# Design review: a nanobody against a Thermoprotei thioredoxin family protein

The target was a thioredoxin family protein from Thermoprotei.

Target sequence: MGKPVKVIYVGADWAPFNDKLKRLCQEFAASKGLAFEERNEDFVFLTKYGEKDELGGADIPQVFIGYDDGTVKHVLTKVPIAGASPDFEEARKRLEKALGE

Starting nanobody, numbered sequentially along the chain: QVQLQESGGGLVQPGGSLRLSCAASGFTPSITAMYWVRQAPEKGLEWVSTIKLKSGKTYYKDSVKGRFTVSRDNAKNTLYLQMNSLKPEDAAQYYCATEDDDDLDSWYRGQGTQVTVSS

In silico complex, binder last:
């Protein structure tokens, strides 16, 4: 893979936690000197690069790292849930892990 | 102060129907959507449906499309989930929920109501 250059956020305003997860990803990108790219309800992108469920459908939102060689790496599908609550710390950890690989 | 109270759960046979209710109060203008979510034993919290409060647009998890309908009675400030053609996989504790767009730590839900599907 080339070098990471951007965080790609594919979201929708009707998804739970969309604005909060988007802000976390924007802040993460800024902290790492990466660009931030938002795609609103871009199901074509999700079909091509996104994580799929057992039925071949792609959930939203999804988060990716984009590389300067055109590689797109999936990082997250929806904010992780711990018990009945969103786990934004786990989301940040997965972004850090993905960037370090 | 946001308060949510679910009711209407119960025991039904496969193929049966239930209508869940959620009495809601204390919303601020920055609360713009309500959700139905569910939790089965040994499973995480699963999103079921969304209604946008201003537009009234509704959205559904693929596995419930055509079987579940979310609606709202603005006069009573009550959210409903009509569940038809219930399957064993729909059995769960159901919660109505919301979040405040201006408060990153907000997540409001009631105590939930149990839906049991047994043959």
């Amino acid at each position: 893979m080339g070098k990471p250059v951007k965080v790609i956020y594919v979201g929708a305003d009707w998804a739970p936690f969309n604005d909060k997860l988007k802000r976390l990803c924007q802040e993460f990108a800024a902290s790492k000197g990466l660009a931030f790219e938002e795609r609103n309800e871009d199901f074509v992108f999700l079909t091509k690069y996104g994580e799929k469920d057992e039925l071949g459908g792609a959930d939203i939102p999804q988060v990716f790292i984009g590389y300067d060689d055109g590689t797109v790496k999936h990082v997250l599908t929806k904010v992780p849930i711990a018990g009945a609550s969103p786990d934004f710390e786990e989301a940040r950890k997965r972004l850090e892990k993905a960037l370090g690989e | 102060q946001v308060q949510l109270q679910e009711s209407g759960g119960g025991l039904v046979q496969p193929g049966g129907s239930l209508r869940l209710s959620c009495a809601a109060s204390g919303f601020t203008p920055s609360i713009t959507a309500m959700y139905w979510v569910r939790q089965a034993p040994e499973k995480g919290l699963e999103w079921v449906s969304t209604i946008k409060l201003k537009s009234g647009k509704t959205y559904y998890k693929d596995s419930v499309k055509g079987r579940f309908t979310v609606s709202r009675d603005n006069a009573k400030n009550t959210l409903y989930l009509q569940m038809n053609s219930l399957k064993p996989e729909d059995a769960a504790q159901y919660y109505c929920a919301t979040e405040d767009d201006d408060d990153l730590d907000s997540w409001y839900r009631g105590q939930g109501t149990q839906v049991t599907v047994s043959s």

All structures were computed, and each outcome came from comparing predictions rather than from measurement.

## 1. W to K at position 107

The binder's W107, in CDR3, rested against target F17 and P86. For the lysine variant, the predicted strength of binding shrank, and the starting design remained the baseline. No reliable pose emerged. A flexible, charged chain was probably a poor replacement for a broad ring on this nonpolar patch.

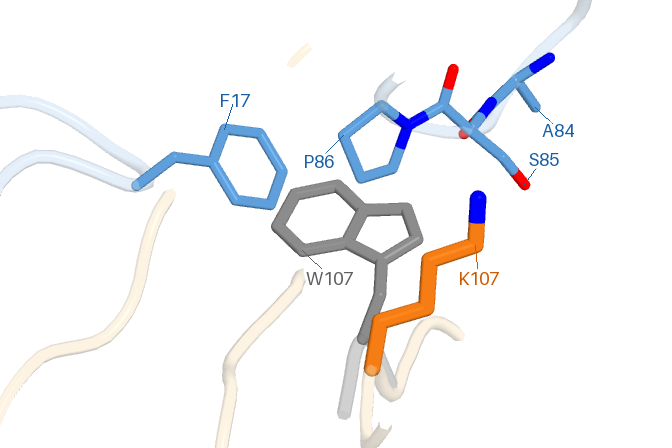
W to K at position 107 is overlaid on the earlier pose, with the old side chain gray, the new one orange and target F17, A84, S85 and P86 blue. Throughout, dashed lines are the polar contacts of just the one model drawn; a bond that most other predictions lack is treated as absent in the text.

## 2. Y to I at position 35 and E to Y at position 99

In CDR1, Y35 lay against target P16. In CDR3, E99 touched target F17, hydrogen-bonded to its backbone and formed a salt bridge with target K20. With these two substitutions, modelled binding suffered, and neither was kept. The binder could not be placed with confidence. Losing the ring, the charge or both may have been responsible.

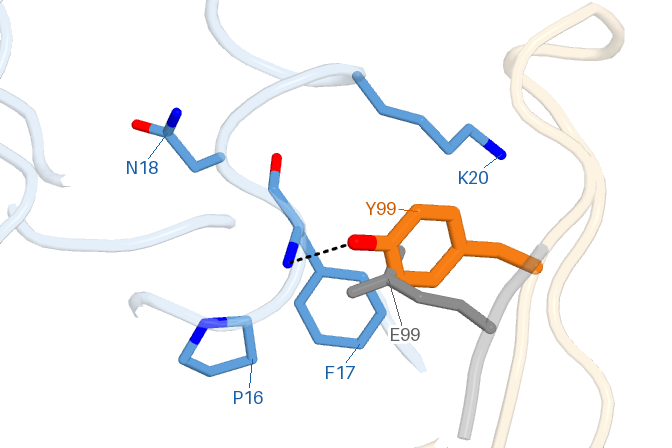
E to Y at position 99 is shown with target P16, F17, N18 and K20.

## 3. Y to I at position 35

Here the substitution of Y35, the binder's contact with target P16, was examined alone. Predicted binding was diminished by it, so tyrosine stayed. The pose was again uncertain. Aromatic rings stack well on proline, and the shorter, branched isoleucine probably could not supply the same surface.

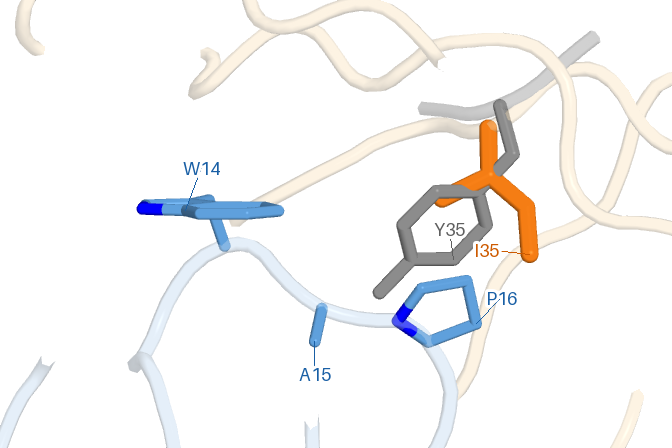
Y to I at position 35 is shown with target W14, A15 and P16.

## 4. E to M at position 99 and W to H at position 107

The binder's E99 engaged target F17 and K20, while its W107 covered target F17 and P86. With both replaced, the binder was predicted to hold the target more loosely, and the baseline stood. No dependable pose was found. Methionine cannot form a salt bridge and histidine offers a smaller, more polar ring, so either could have contributed.

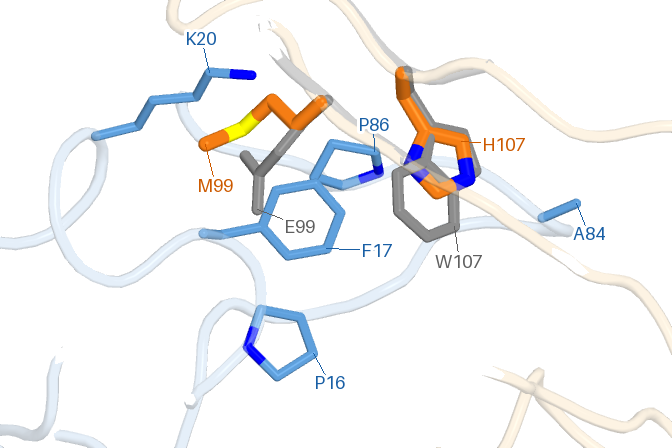
E to M at position 99 and W to H at position 107 are overlaid on the earlier pose, with target P16, F17, K20, A84 and P86.

## 5. D to N at position 103

D103, in CDR3, hydrogen-bonded to target K20 through its own backbone. For the asparagine variant, the computed strength of binding persisted at about the same level, and the baseline was retained. The backbone bond survived, which suggested that this contact did not need a charged side chain.

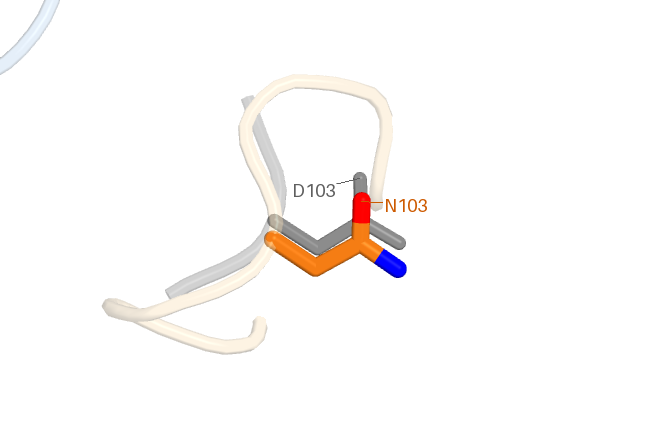
D to N at position 103 is shown with the old binder overlaid on the new pose and no target residue near enough to draw.

## 6. S to K at position 106

S106, in CDR3, hydrogen-bonded to target K20 through both backbone and side chain. On the change to lysine, predicted binding suffered, and serine was kept. The resulting pose was unreliable. The substitution removed a hydroxyl and probably brought a long, positive side chain up against the target's own lysine.

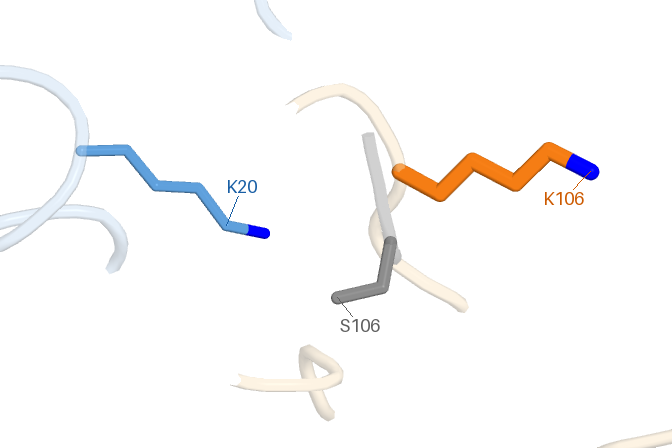
S to K at position 106 is shown with target K20.

## 7. L to E at position 104

Here glutamate was examined in place of CDR3's L104, which leaned on target K20 and R23. Modelled binding was essentially unaffected, and the baseline did not change. The new E104 formed a salt bridge with target R23, which may have roughly repaid the lost packing.

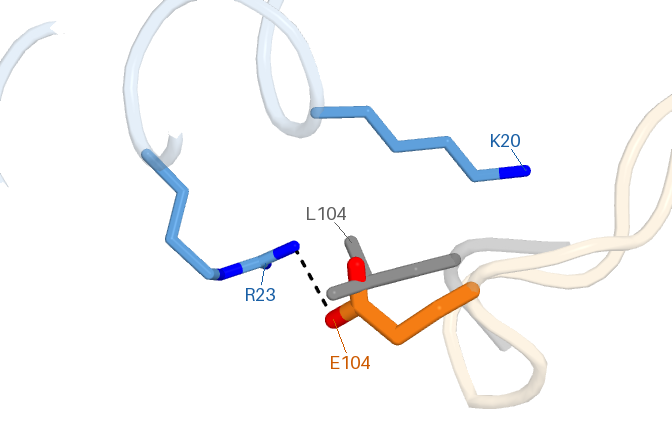
L to E at position 104 is shown with target K20 and R23.

## 8. T to L at position 32 and D to E at position 101

T32, in CDR1, had no consistent contact with the target, and D101, in CDR3, sat near the similarly charged target D19. With this pair, the binder was predicted to hold the target more tightly, and the variant became the baseline.

The binder's L32 still made no lasting contact, and its E101 remained near target D19. The contacts did not explain the gain, and neither substitution was tested alone.

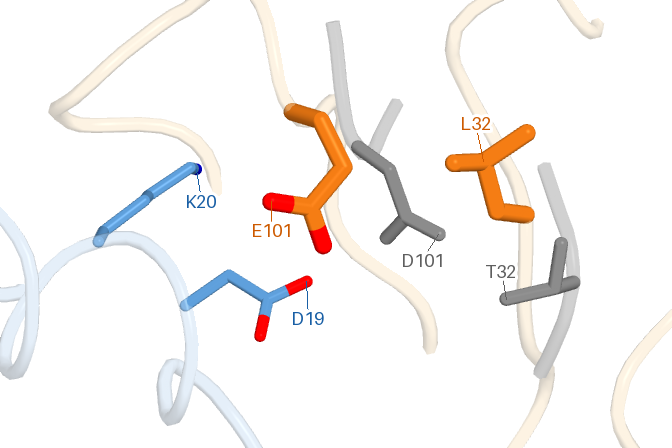
D to E at position 101 and T to L at position 32 are shown with target D19 and K20.

## 9. T to Y at position 50 and E to M at position 99

T50, in CDR2, touched target W14 and hydrogen-bonded to its backbone, while the binder's E99 held target F17 and K20. For this variant, the expected strength of binding shrank sharply, and both substitutions were dropped. No trustworthy pose resulted. Tyrosine may have crowded target W14, and methionine lacked the charge to pair with target K20, but their effects could not be separated.

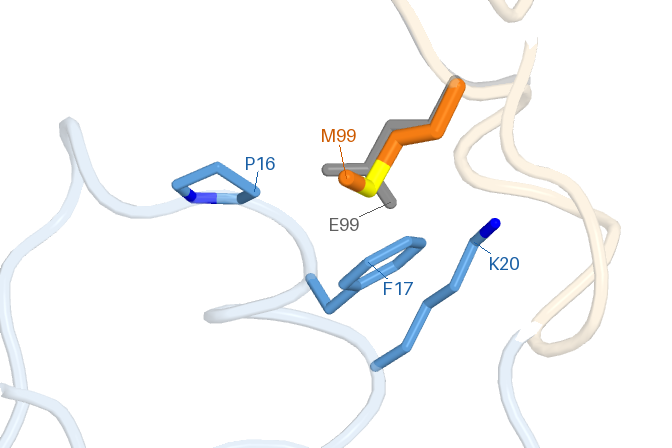
E to M at position 99 is overlaid on the earlier pose, with target P16, F17 and K20.

## 10. D to E at position 103

The binder's D103 met target K20 through a backbone hydrogen bond. On lengthening it to glutamate, predicted binding improved greatly, and this variant became the baseline.

E103 kept the same bond, while the binder's D105 gained packing against target P86. Since asparagine at position 103 had changed little in the starting design, the extra length may have helped indirectly, by altering how CDR3 settled.

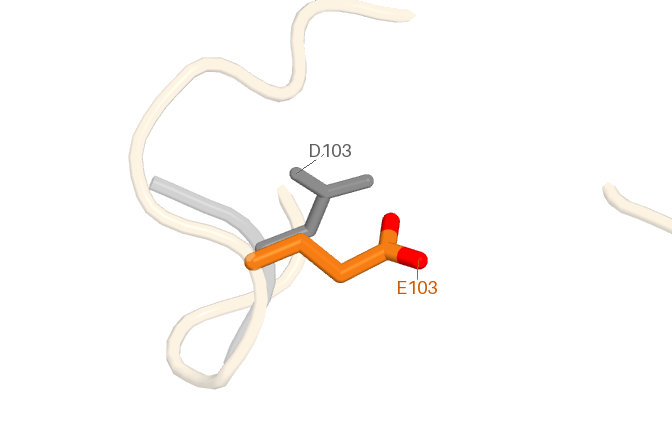
D to E at position 103 is shown with no target residue near enough to draw.

## 11. L to E at position 104 and D to N at position 105

Here two neighboring CDR3 substitutions were examined. In the baseline, L104 lay against target K20 and F88 and bonded to that lysine through its own backbone, while D105 rested on target P86. Computed binding was greatly diminished, and the pair was not adopted.

The binder's E104 only grazed target K20 and F88, and its N105 only brushed target S85, P86 and F88. Glutamate had been tolerated in variant 7, but leucine now had an aromatic partner and may have become harder to replace. This variant alone could not assign the loss to either substitution.

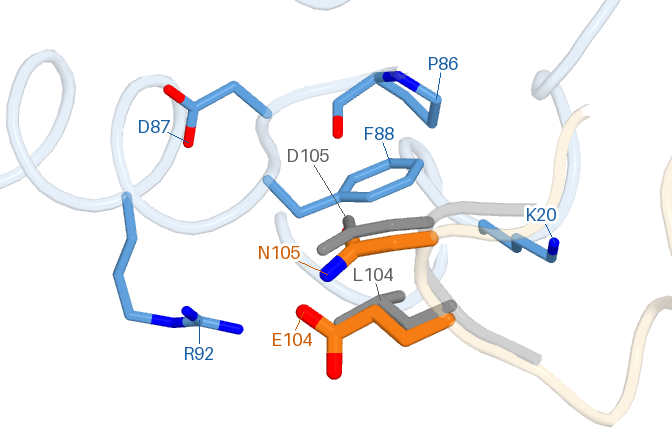
L to E at position 104 and D to N at position 105 are shown with target K20, P86, D87, F88 and R92.

## 12. Y to F at position 35

The binder's Y35 sat against target P16, and phenylalanine removed only its hydroxyl. This binder was predicted to hold the target far more loosely, so tyrosine stayed. Its placement was uncertain. Together with the isoleucine result, this suggested that the hydroxyl mattered, although the packing contact did not explain why.

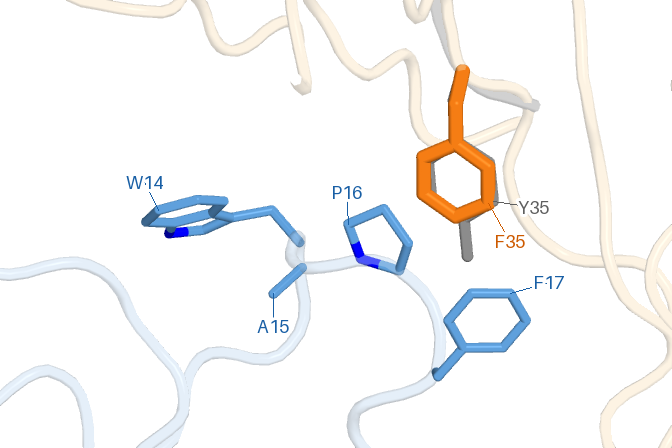
Y to F at position 35 is shown with target W14, A15, P16 and F17.

## 13. S to V at position 106

The side chain of the binder's S106 hydrogen-bonded to target K20. For the valine variant, the modelled strength of binding fell steeply, and the baseline stood.

V106 made only glancing contact with target F17 and K20. The binder also lost the backbone bond from L104 to target K20, the packing of D105 on target P86 and that of W107 on target P16. The small, polar serine probably helped seat this whole stretch of the loop.

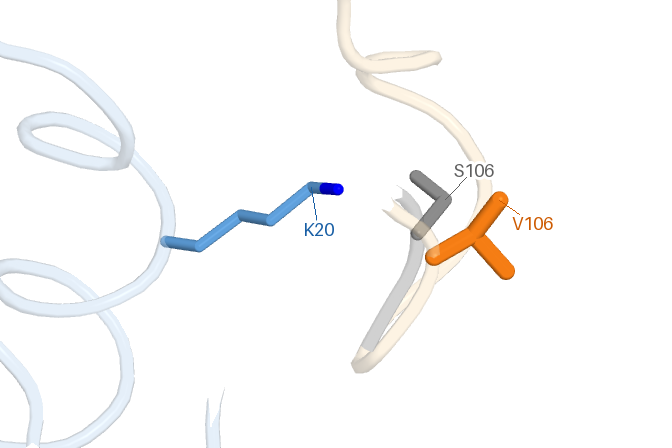
S to V at position 106 is shown with target K20.

## 14. W to F at position 107

In the baseline, the binder's W107 spanned target P16 and F17. On the change to phenylalanine, predicted binding suffered, and tryptophan was retained. F107 reached only target F17, and the binder's D105 lost its contact with target P86. A single ring seemed too small to cover the patch.

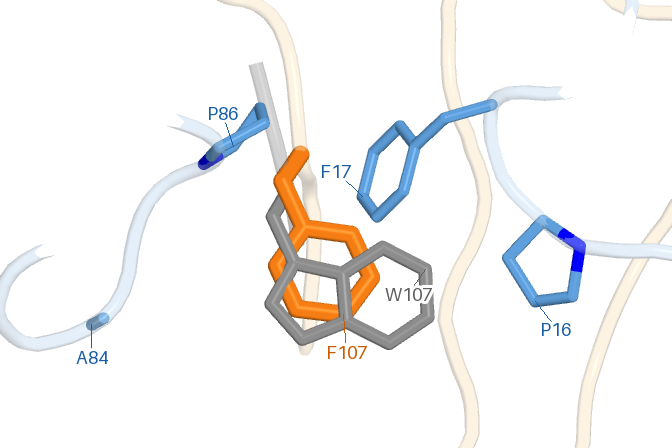
W to F at position 107 is shown with target P16, F17, A84 and P86.

## 15. W to Y at position 107

Here tyrosine was examined in place of the same tryptophan over target P16 and F17. Expected binding was greatly diminished by it, leaving the baseline unchanged. No convincing pose was obtained. Tyrosine shared the smaller ring of phenylalanine and may also have pushed a hydroxyl into nonpolar surroundings.

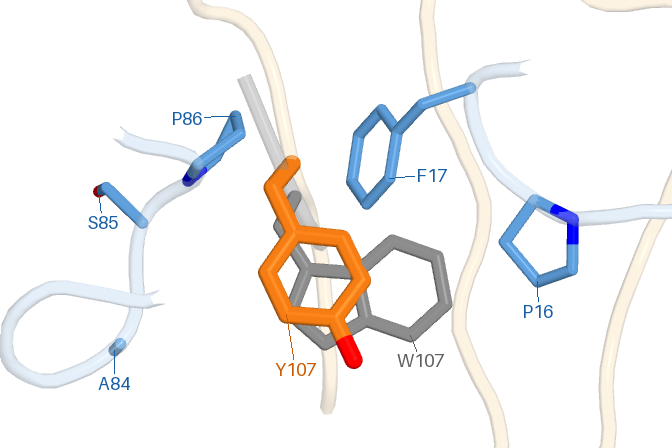
W to Y at position 107 is overlaid on the earlier pose, with target P16, F17, A84, S85 and P86.

## 16. D to N at position 105

The binder's D105, which rested on target P86, was replaced this time with L104 left intact. This binder was predicted to hold the target more tightly and became the baseline.

N105 kept the contact with target P86 and added a hydrogen bond to the backbone of target F88, though the binder's L104 stopped packing against target K20. An amide can donate a hydrogen bond where a carboxylate cannot, which plausibly explained the gain. The loss in variant 11 therefore probably arose from glutamate at position 104, alone or in combination.

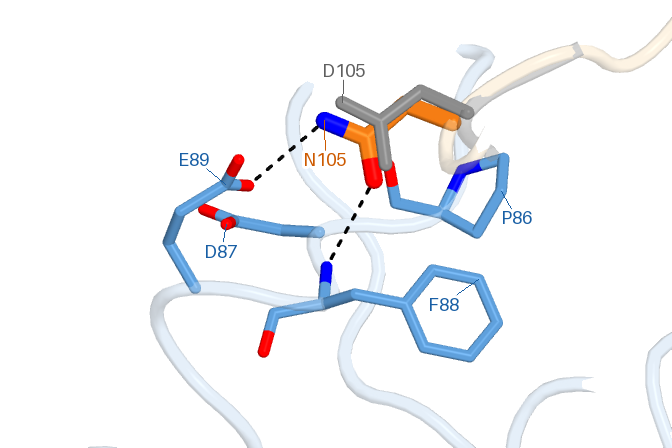
D to N at position 105 is shown with target P86, D87, F88 and E89.

## The resulting design

The best design was variant 16, predicted to bind far better than the start and modelled with a confident interface. It carried T to L at position 32, D to E at positions 101 and 103, and D to N at position 105.

Final sequence: QVQLQESGGGLVQPGGSLRLSCAASGFTPSILAMYWVRQAPEKGLEWVSTIKLKSGKTYYKDSVKGRFTVSRDNAKNTLYLQMNSLKPEDAAQYYCATEDEDELNSWYRGQGTQVTVSS

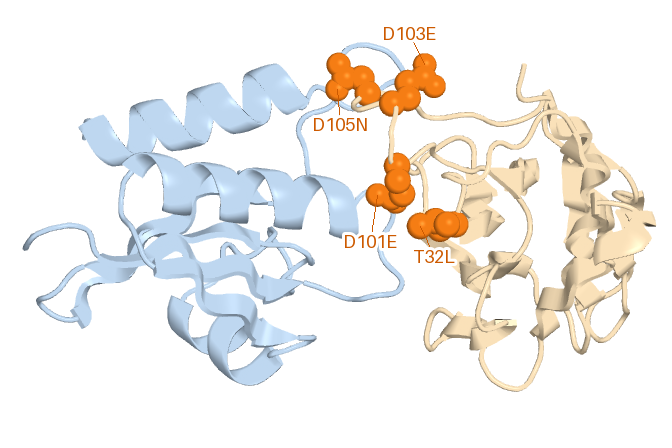
The final complex is shown with the target pale blue, the binder pale orange and the side chains that differ from the start as orange spheres.

## What the predictions favored

Along the target loop from D13 to F17, the predictions favored large aromatics, specifically the binder's Y35 and W107. The binder's W47, T50 and Y59 packed against target W14, and its K52 bonded to the backbone of target D13, though none of these four was varied alone.

Around target K20, they favored a small hydroxyl side chain at binder position 106, alongside backbone hydrogen bonds from CDR3. The binder's E99 supplied a salt bridge there, but was only ever replaced alongside another residue. Glutamate was preferred at position 103, apparently for its effect on the loop. The binder's E101 paired with target R23 in the final model while staying near target D19, and its benefit was never separated from that of L32.

At target P86 and F88, the predictions favored a nonpolar leucine at binder position 104 and a neutral amide at 105. The binder substitutions to avoid were smaller rings or lysine at 107, isoleucine or even phenylalanine at 35, lysine or valine at 106, and probably an acid at 104 once that residue faced target F88.